Nanobody design against PTS sugar transporter subunit IIA

The target was PTS sugar transporter subunit IIA from Enterococcaceae, possibly a single domain of it.

Target sequence: MRQPILILTHGGWGEHLLASIKMIVGAVEEVYEVPLAPEDNLNDYIERVDQRIKALTWSDQLLILTDIKGGTTSNVALRLSREYQILAISGLNTALLLEAIMKQTAPFTESTGQELLAASQANNVILEIPKIN

Starting nanobody, numbered sequentially rather than by an antibody scheme: EVQLVESGGGLVQPGGSLRLSCAASGYTFSTYTNGWYRQAPGKGREFVAAIFNKGFIYYADSVKGRFTISRDNSKNTVYLQMNSLRAEDTAVYYCAALNFATGGSDYWGQGTQVTVSS

The predicted pose of the binder on its target:
């Protein structure tokens, strides 16, 4: 019933982010990572991501979260969007992944991207101690 | 076995407040994530707020600062205090008990209608 989330990162740090989230929320299911290693060539990485996608079942759009805009991980997600209905969002962080996990109970639709982006951006704040005057 | 019953919905003017309750039975709060979801006419079900089984609280951006989720373990009840209500908050609100473990079952209430209108 839960929709899969695919994570693409340089160096595979997504597994550590997921471990941190599990400390907060407990168990998490249907979250997968295909890390990009320093020695990977582009074609082999595309193939590994494609093979992962073929092993998944989802409704509507497949959600792919990438670490950074303009990087190989994001470019591969965009390349594969030619072949699959993909919703790809860059800037993987705790808030983005948490919001995506809470949305796994329904298909990821066209509006999901903006909702996820808003949640991620809202959690990037300058923390302030209340002023005493 | 597990049952979730929502109450507290109704009609309210913009800027008003409502408090939703979800009476739970058949499970222990600390083993499940308790959440509120909503579904407006013609839209998919949308996440609103959650208390994770370890106590962390998380809100959808659209309701931060206006809604407060809480639970009372002695009454097996989850609450959603909704303040500064807007027309776009109009929806059927569902209480959920979510088990994120592999093979775990999720439970949903039947929903309570919230209508924000002049």
């Amino acid at each position: 019933m839960r929709q899969p989330i695919l994570i693409l990162t340089h160096g595979g740090w997504g597994e550590h982010l997921l471990a941190s989230i599990k400390m907060i929320v407990g168990a998490v299911e249907e979250v997968y990572e295909v890390p990009l290693a320093p020695e990977d060539n582009l074609n082999d990485y595309i193939e590994r991501v494609d093979q992962r996608i073929k092993a998944l079942t989802w409704s509507d759009q497949l959600l792919i979260l990438t670490d950074i805009k303009g990087g190989t991980t994001s470019n591969v997600a965009l390349r594969l969007s030619r072949e699959y209905q993909i919703l790809a969002i860059s800037g993987l962080n705790t808030a983005l992944l948490l919001e995506a996990i809470m949305k796994q109970t329904a298909p990821f639709t066209e509006s999901t991207g903006q909702e996820l982006l808003a949640a991620s951006q809202a959690n990037n704040v300058i923390l302030e101690i209340p002023k005493i005057n | 076995e597990v049952q979730l019953v929502e109450s507290g919905g109704g009609l309210v003017q913009p800027g008003g407040s409502l408090r939703l309750s979800c009476a739970a039975s058949g499970y222990t709060f600390s083993t499940y994530t308790n959440g509120w979801y909503r579904q407006a006419p013609g839209k998919g079900r949308e996440f609103v707020a959650a208390i994770f089984n370890k106590g962390f609280i998380y809100y959808a951006d659209s309701v931060k600062g206006r809604f407060t989720i809480s639970r009372d373990n002695s009454k097996n009840t989850v609450y959603l205090q909704m303040n500064s209500l807007r027309a776009e908050d109009t929806a059927v609100y569902y209480c959920a008990a979510l088990n994120f473990a592999t093979g775990g079952s999720d439970y949903w209430g039947q929903g309570t209608q919230v209508t924000v209108s002049s």

All structures and binding changes below were predicted by a computational model, not measured.

The first mutant combined N53D and K54E and was expected to come out behind the parent, here the starting nanobody. In the binder's CDR2, Asn53 had grazed target Val25 and Gly26, while Lys54 lightly touched Lys22, Met23, Ile24 and Gly26. The mutant could not be placed with confidence. Adjacent negative charges may have suited this largely nonpolar patch poorly, and the parent was kept.

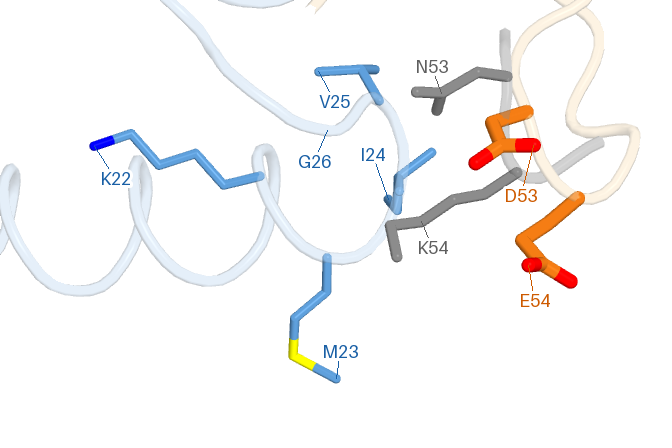
N53D and K54E laid onto the parent's pose near target Lys22 to Gly26, with old side chains gray, new ones orange and target residues blue. Here and below, any dashes link polar atoms that lie close in one sampled model; only those that persist from model to model count as bonds in the text.

In simulations, the mutant with Y58N and A101Y was predicted to bind less favorably than the parent. Binder Tyr58, in CDR2, had rested on target Leu98, Glu99 and Met102 and hydrogen-bonded to Glu99, whereas CDR3 Ala101 only skimmed target Ala27 and Glu29. No reliable pose emerged. Asparagine can hydrogen-bond but lacks the ring's reach and surface, a plausible cost, although the added bulk at 101 could also have mattered.

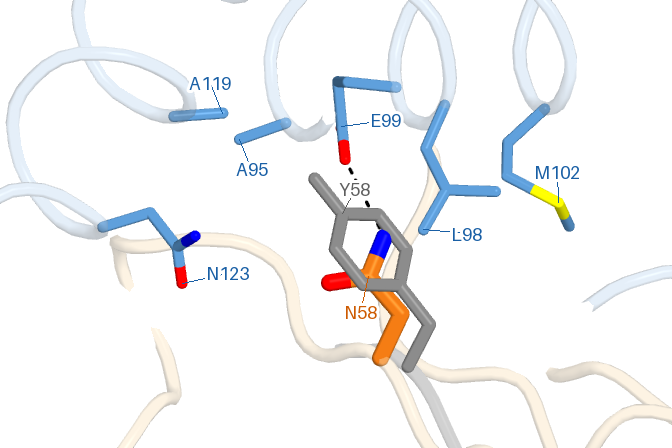
Y58N beside target Leu98, Glu99 and Met102.

Predicted affinity following F52T and D106Q was lower. The binder's CDR2 Phe52 had sat against the hydrophobic target residues Val25, Leu98 and Met102, and its CDR3 Asp106 had formed a salt bridge with target Arg2. The mutant's placement was uncertain. Threonine offered much less nonpolar surface and glutamine had no charge, so either edit could explain the drop.

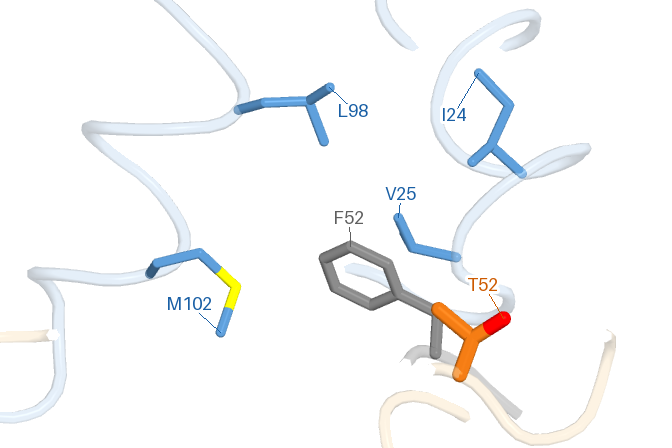
F52T laid onto the parent's pose among target Ile24, Val25, Leu98 and Met102.

Modelled binding under F52L, F56L and L98S was impaired. Besides the ring at 52, this mutant gave up CDR2 Phe56, which lay on target Ile24, and the binder's CDR3 Leu98, which brushed target Arg2 and Met102. It yielded no dependable pose. Leucine kept position 52 hydrophobic but may not have replaced a broad, flat ring, though the three edits could not be separated.

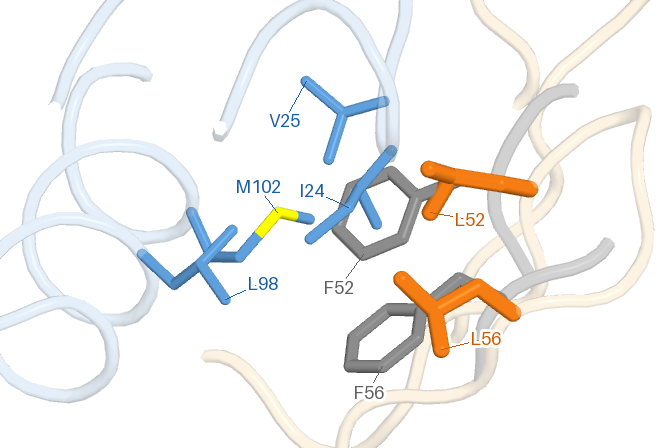
F52L and F56L laid onto the parent's pose near target Ile24, Val25, Leu98 and Met102.

If tested, a mutant pairing F52T with N53D was expected to trail the parent. Its position on the target was unresolved. Both edits put polar groups where binder Phe52 and Asn53 had met target Val25, which probably favored nonpolar neighbors. Neither edit had been tried alone.

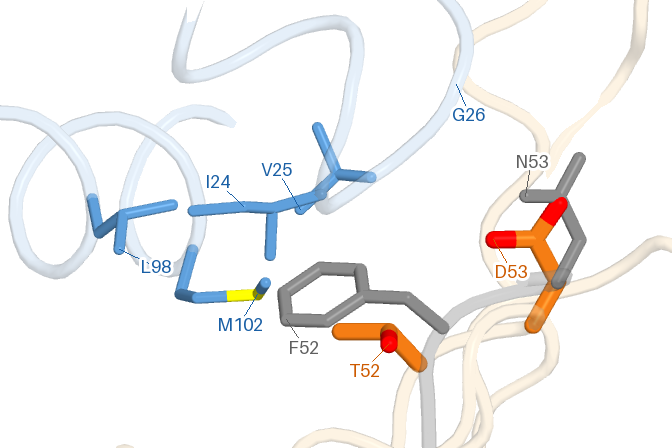
F52T and N53D near target Val25, Gly26, Leu98 and Met102.

The mutant with F56L, Y58W and N99M was predicted to bind about as favorably as the parent. Binder Leu56 still lay on target Ile24, so that contact did not require a ring. Binder Trp58 kept the hydrogen bond to target Glu99 and the packing on Leu98, and exchanged Met102 for Ala95 and Asn123. In CDR3, Met99 grazed target Arg2 just as Asn99 had. The edits were not carried forward.

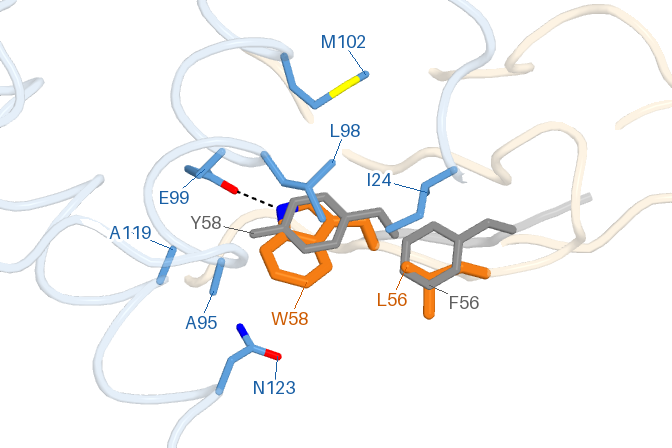
Y58W and F56L with target Ile24, Ala95, Leu98, Glu99 and Asn123.

Computed affinity following Y58W, Y59K and N99M was higher. Binder Trp58 again covered target Ala95, Leu98 and Asn123 and hydrogen-bonded to Glu99, while binder Met99 stayed at the edge of target Arg2. In CDR2, Tyr59 had made no steady contact, but Lys59 just reached target Glu99, suggesting a modest charge attraction. This mutant differed from the previous one both in having Lys59 and in keeping Phe56, so the lysine could not take sole credit. It became the parent.

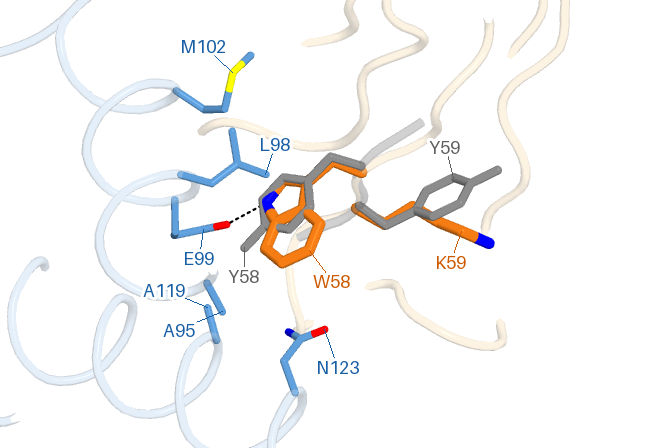
Y58W and Y59K beside target Ala95, Leu98, Glu99 and Asn123.

Predicted binding under W58Y and A101E was weakened, and no trustworthy pose was found. The reversion removed the indole that reached target Ala95 and Asn123, although tyrosine had been workable in the starting design. Binder Glu101 put a negative charge where alanine had skimmed target Ala27 and Glu29, so repulsion from Glu29 may have contributed.

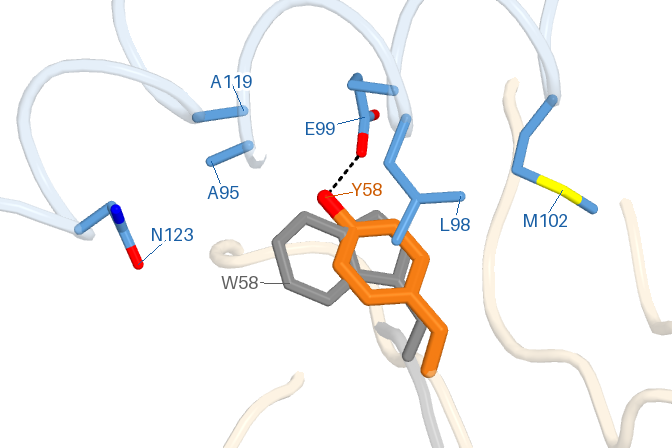
W58Y beside target Ala95, Leu98, Glu99 and Asn123.

The mutant carrying N53P and S105T was expected to come out ahead of the parent. Binder Asn53 had no steady contact in this parent, and Pro53 lightly touched target Val25. CDR3 position 105 made no lasting contact as serine or threonine. Proline may have stiffened CDR2 while offering a nonpolar surface, but the contacts explained little of the gain. Both edits were carried forward.

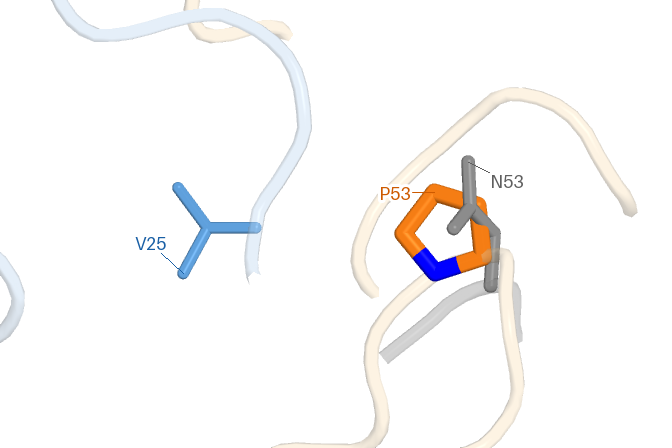
N53P next to target Val25.

In simulations, the mutant with T33N, L98Y and F100W was predicted to bind far less favorably than the parent. Binder Thr33, in CDR1, had grazed target Val25, and binder Leu98 had brushed target Arg2, Met102 and Thr105. CDR3 Phe100 had pressed against target Arg2, Ala27, Ile101 and Met102, with a backbone-to-backbone hydrogen bond to Glu29. The mutant had no convincing pose. Two larger CDR3 side chains may have crowded this area, though the edit at 33 could also have hurt.

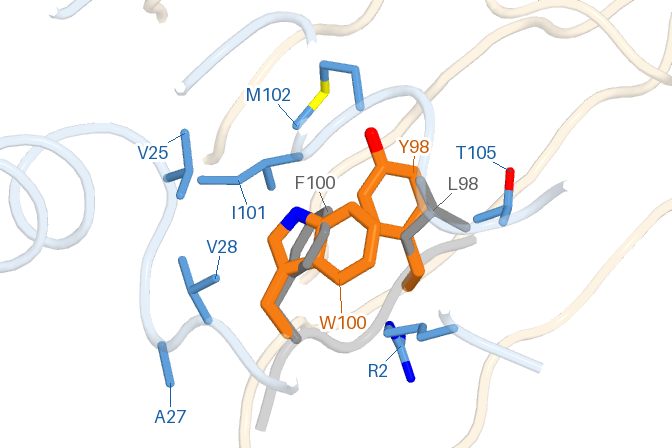
F100W and L98Y near target Arg2, Ala27, Ile101, Met102 and Thr105.

Predicted affinity following F56W, M99F and D106F was much lower. In the parent, binder Phe56 lay on target Ile24, while the backbone of binder Met99 and the side chain of Asp106 both engaged target Arg2. The mutant could not be positioned reliably. Phenylalanine at 106 could not form the salt bridge, and the bulkier side chains at 56 and 99 may have been hard to accommodate.

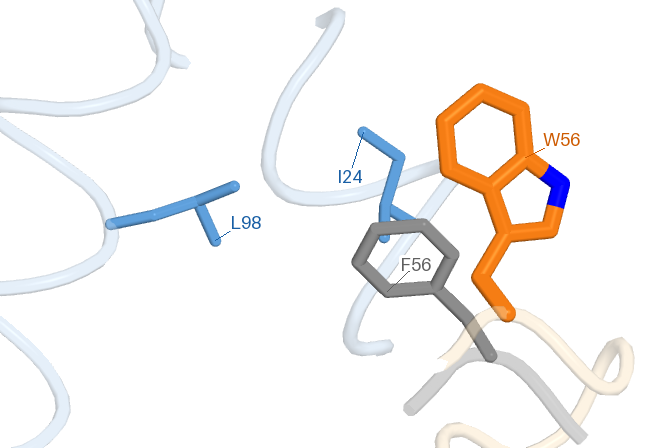
F56W beside target Ile24 and Leu98.

Modelled binding under W58Y, T102K and D106Q was severely impaired, leaving the pose in doubt. Binder Thr102, in CDR3, had just touched target Glu29, so a lysine there could in principle have attracted it. Any such benefit was apparently outweighed, perhaps by shrinking the ring at 58 and removing the charge that paired with target Arg2.

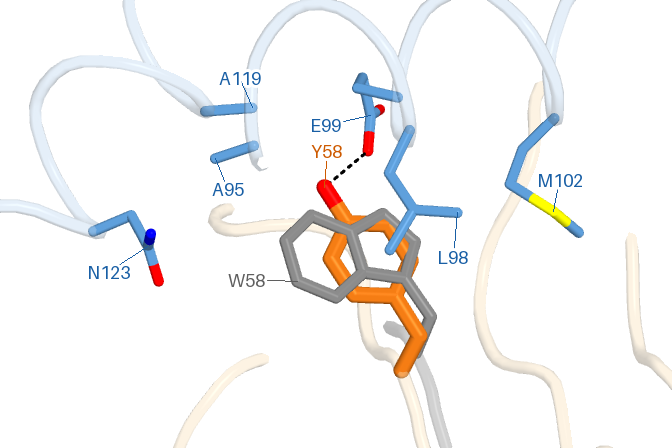
W58Y near target Ala95, Leu98, Glu99 and Asn123.

If tested, the mutant with F56L and F100V was expected to come out far ahead of the parent. Binder Leu56 now only grazed target Ile24, and Val100 kept none of Phe100's steady contacts. The backbone hydrogen bond from binder Met99 to target Arg2 also disappeared. Elsewhere, however, binder Thr33 gained a hydrogen bond to the backbone of target Val25, framework Tyr37 settled against target Thr105, and binder Phe52 extended onto target Ile24. Smaller side chains may have let the whole nanobody seat better. F56L had brought no evident gain in earlier combinations, which hinted at F100V without isolating it. This mutant became the parent.

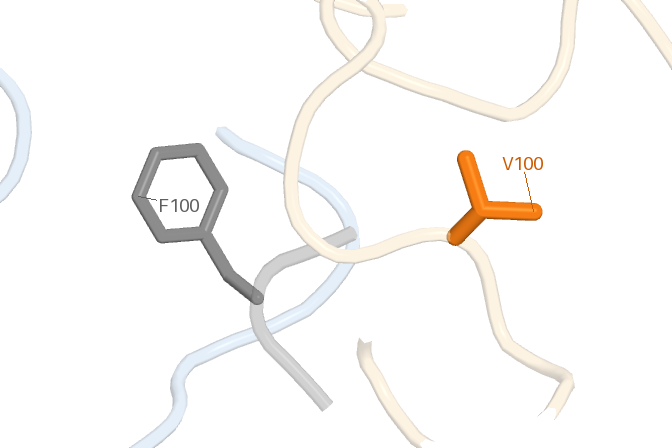
F100V with the old binder laid onto the new pose, where no target residue was close enough to draw.

The mutant with W58N and G104R was predicted to bind much less favorably than the parent, and it had no clear pose. As before, asparagine at binder position 58 removed the ring that covered target Leu98 and hydrogen-bonded to Glu99. CDR3 Gly104 had skimmed target Glu29. Arginine offered a complementary charge there, but its bulk and the loss of glycine's flexibility may have disturbed the loop.

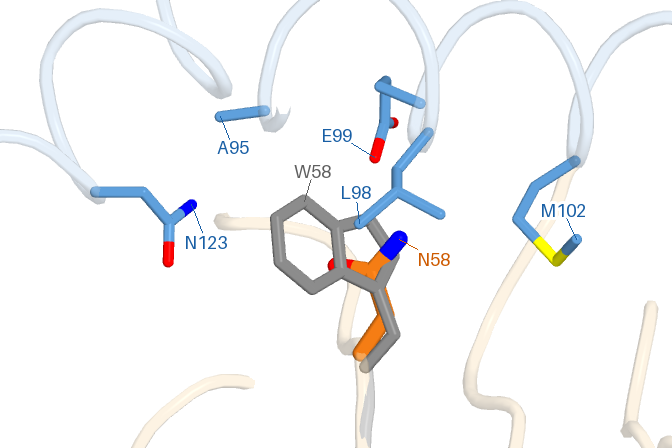
W58N laid onto the parent's pose near target Ala95, Leu98, Glu99 and Asn123.

Computed affinity following P53N, K54R and D106Q was far lower, and the placement was again unreliable. Binder Pro53 had by now settled firmly on target Val25, while Lys54 only brushed target Met23. Arginine preserved the charge at 54, so the likelier costs were the loss of the proline and of the salt bridge from binder Asp106 to target Arg2.

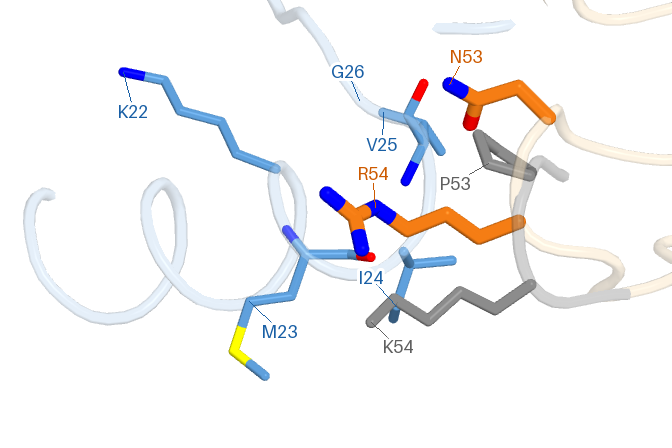
P53N and K54R near target Met23, Ile24 and Val25.

The best design overall was the F56L and F100V mutant, which also retained N53P, Y58W, Y59K, N99M and S105T. It had a confidently modelled interface and was predicted to bind far better than the starting nanobody.

Final sequence: EVQLVESGGGLVQPGGSLRLSCAASGYTFSTYTNGWYRQAPGKGREFVAAIFPKGLIWKADSVKGRFTISRDNSKNTVYLQMNSLRAEDTAVYYCAALMVATGGTDYWGQGTQVTVSS

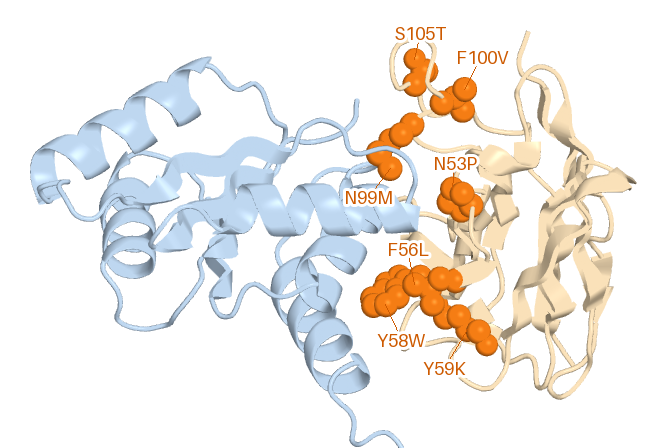
The final complex, with the target pale blue, the binder pale orange and side chains that differ from the start as orange spheres.

The predictions favored a binder that covered the hydrophobic helical surface formed by target Ile24, Val25, Leu98 and Met102. Binder Phe52 spanned this patch, with Pro53 on target Val25 and binder Phe47 and Leu98 on target Met102. Position 58 suited a large aromatic able to hydrogen-bond to target Glu99, with tryptophan in the best design. Around these, binder Thr33 and Tyr37 hydrogen-bonded to the backbones of target Val25 and Met102 respectively, and binder Tyr37 and Trp108 rested on target Thr105. In CDR3, a flexible Met99 lay along target Arg2, Ala27, Val28 and Glu29, and an acidic Asp106 paired with Arg2.

Although edits were always combined, the predictions argued against shrinking binder Phe52, putting asparagine at 58, neutralizing Asp106, or adding acids at 53, 54 or 101. They also disfavored extra bulk at 56, 98 and 100, and the best design had the smaller leucine at 56 and valine at 100.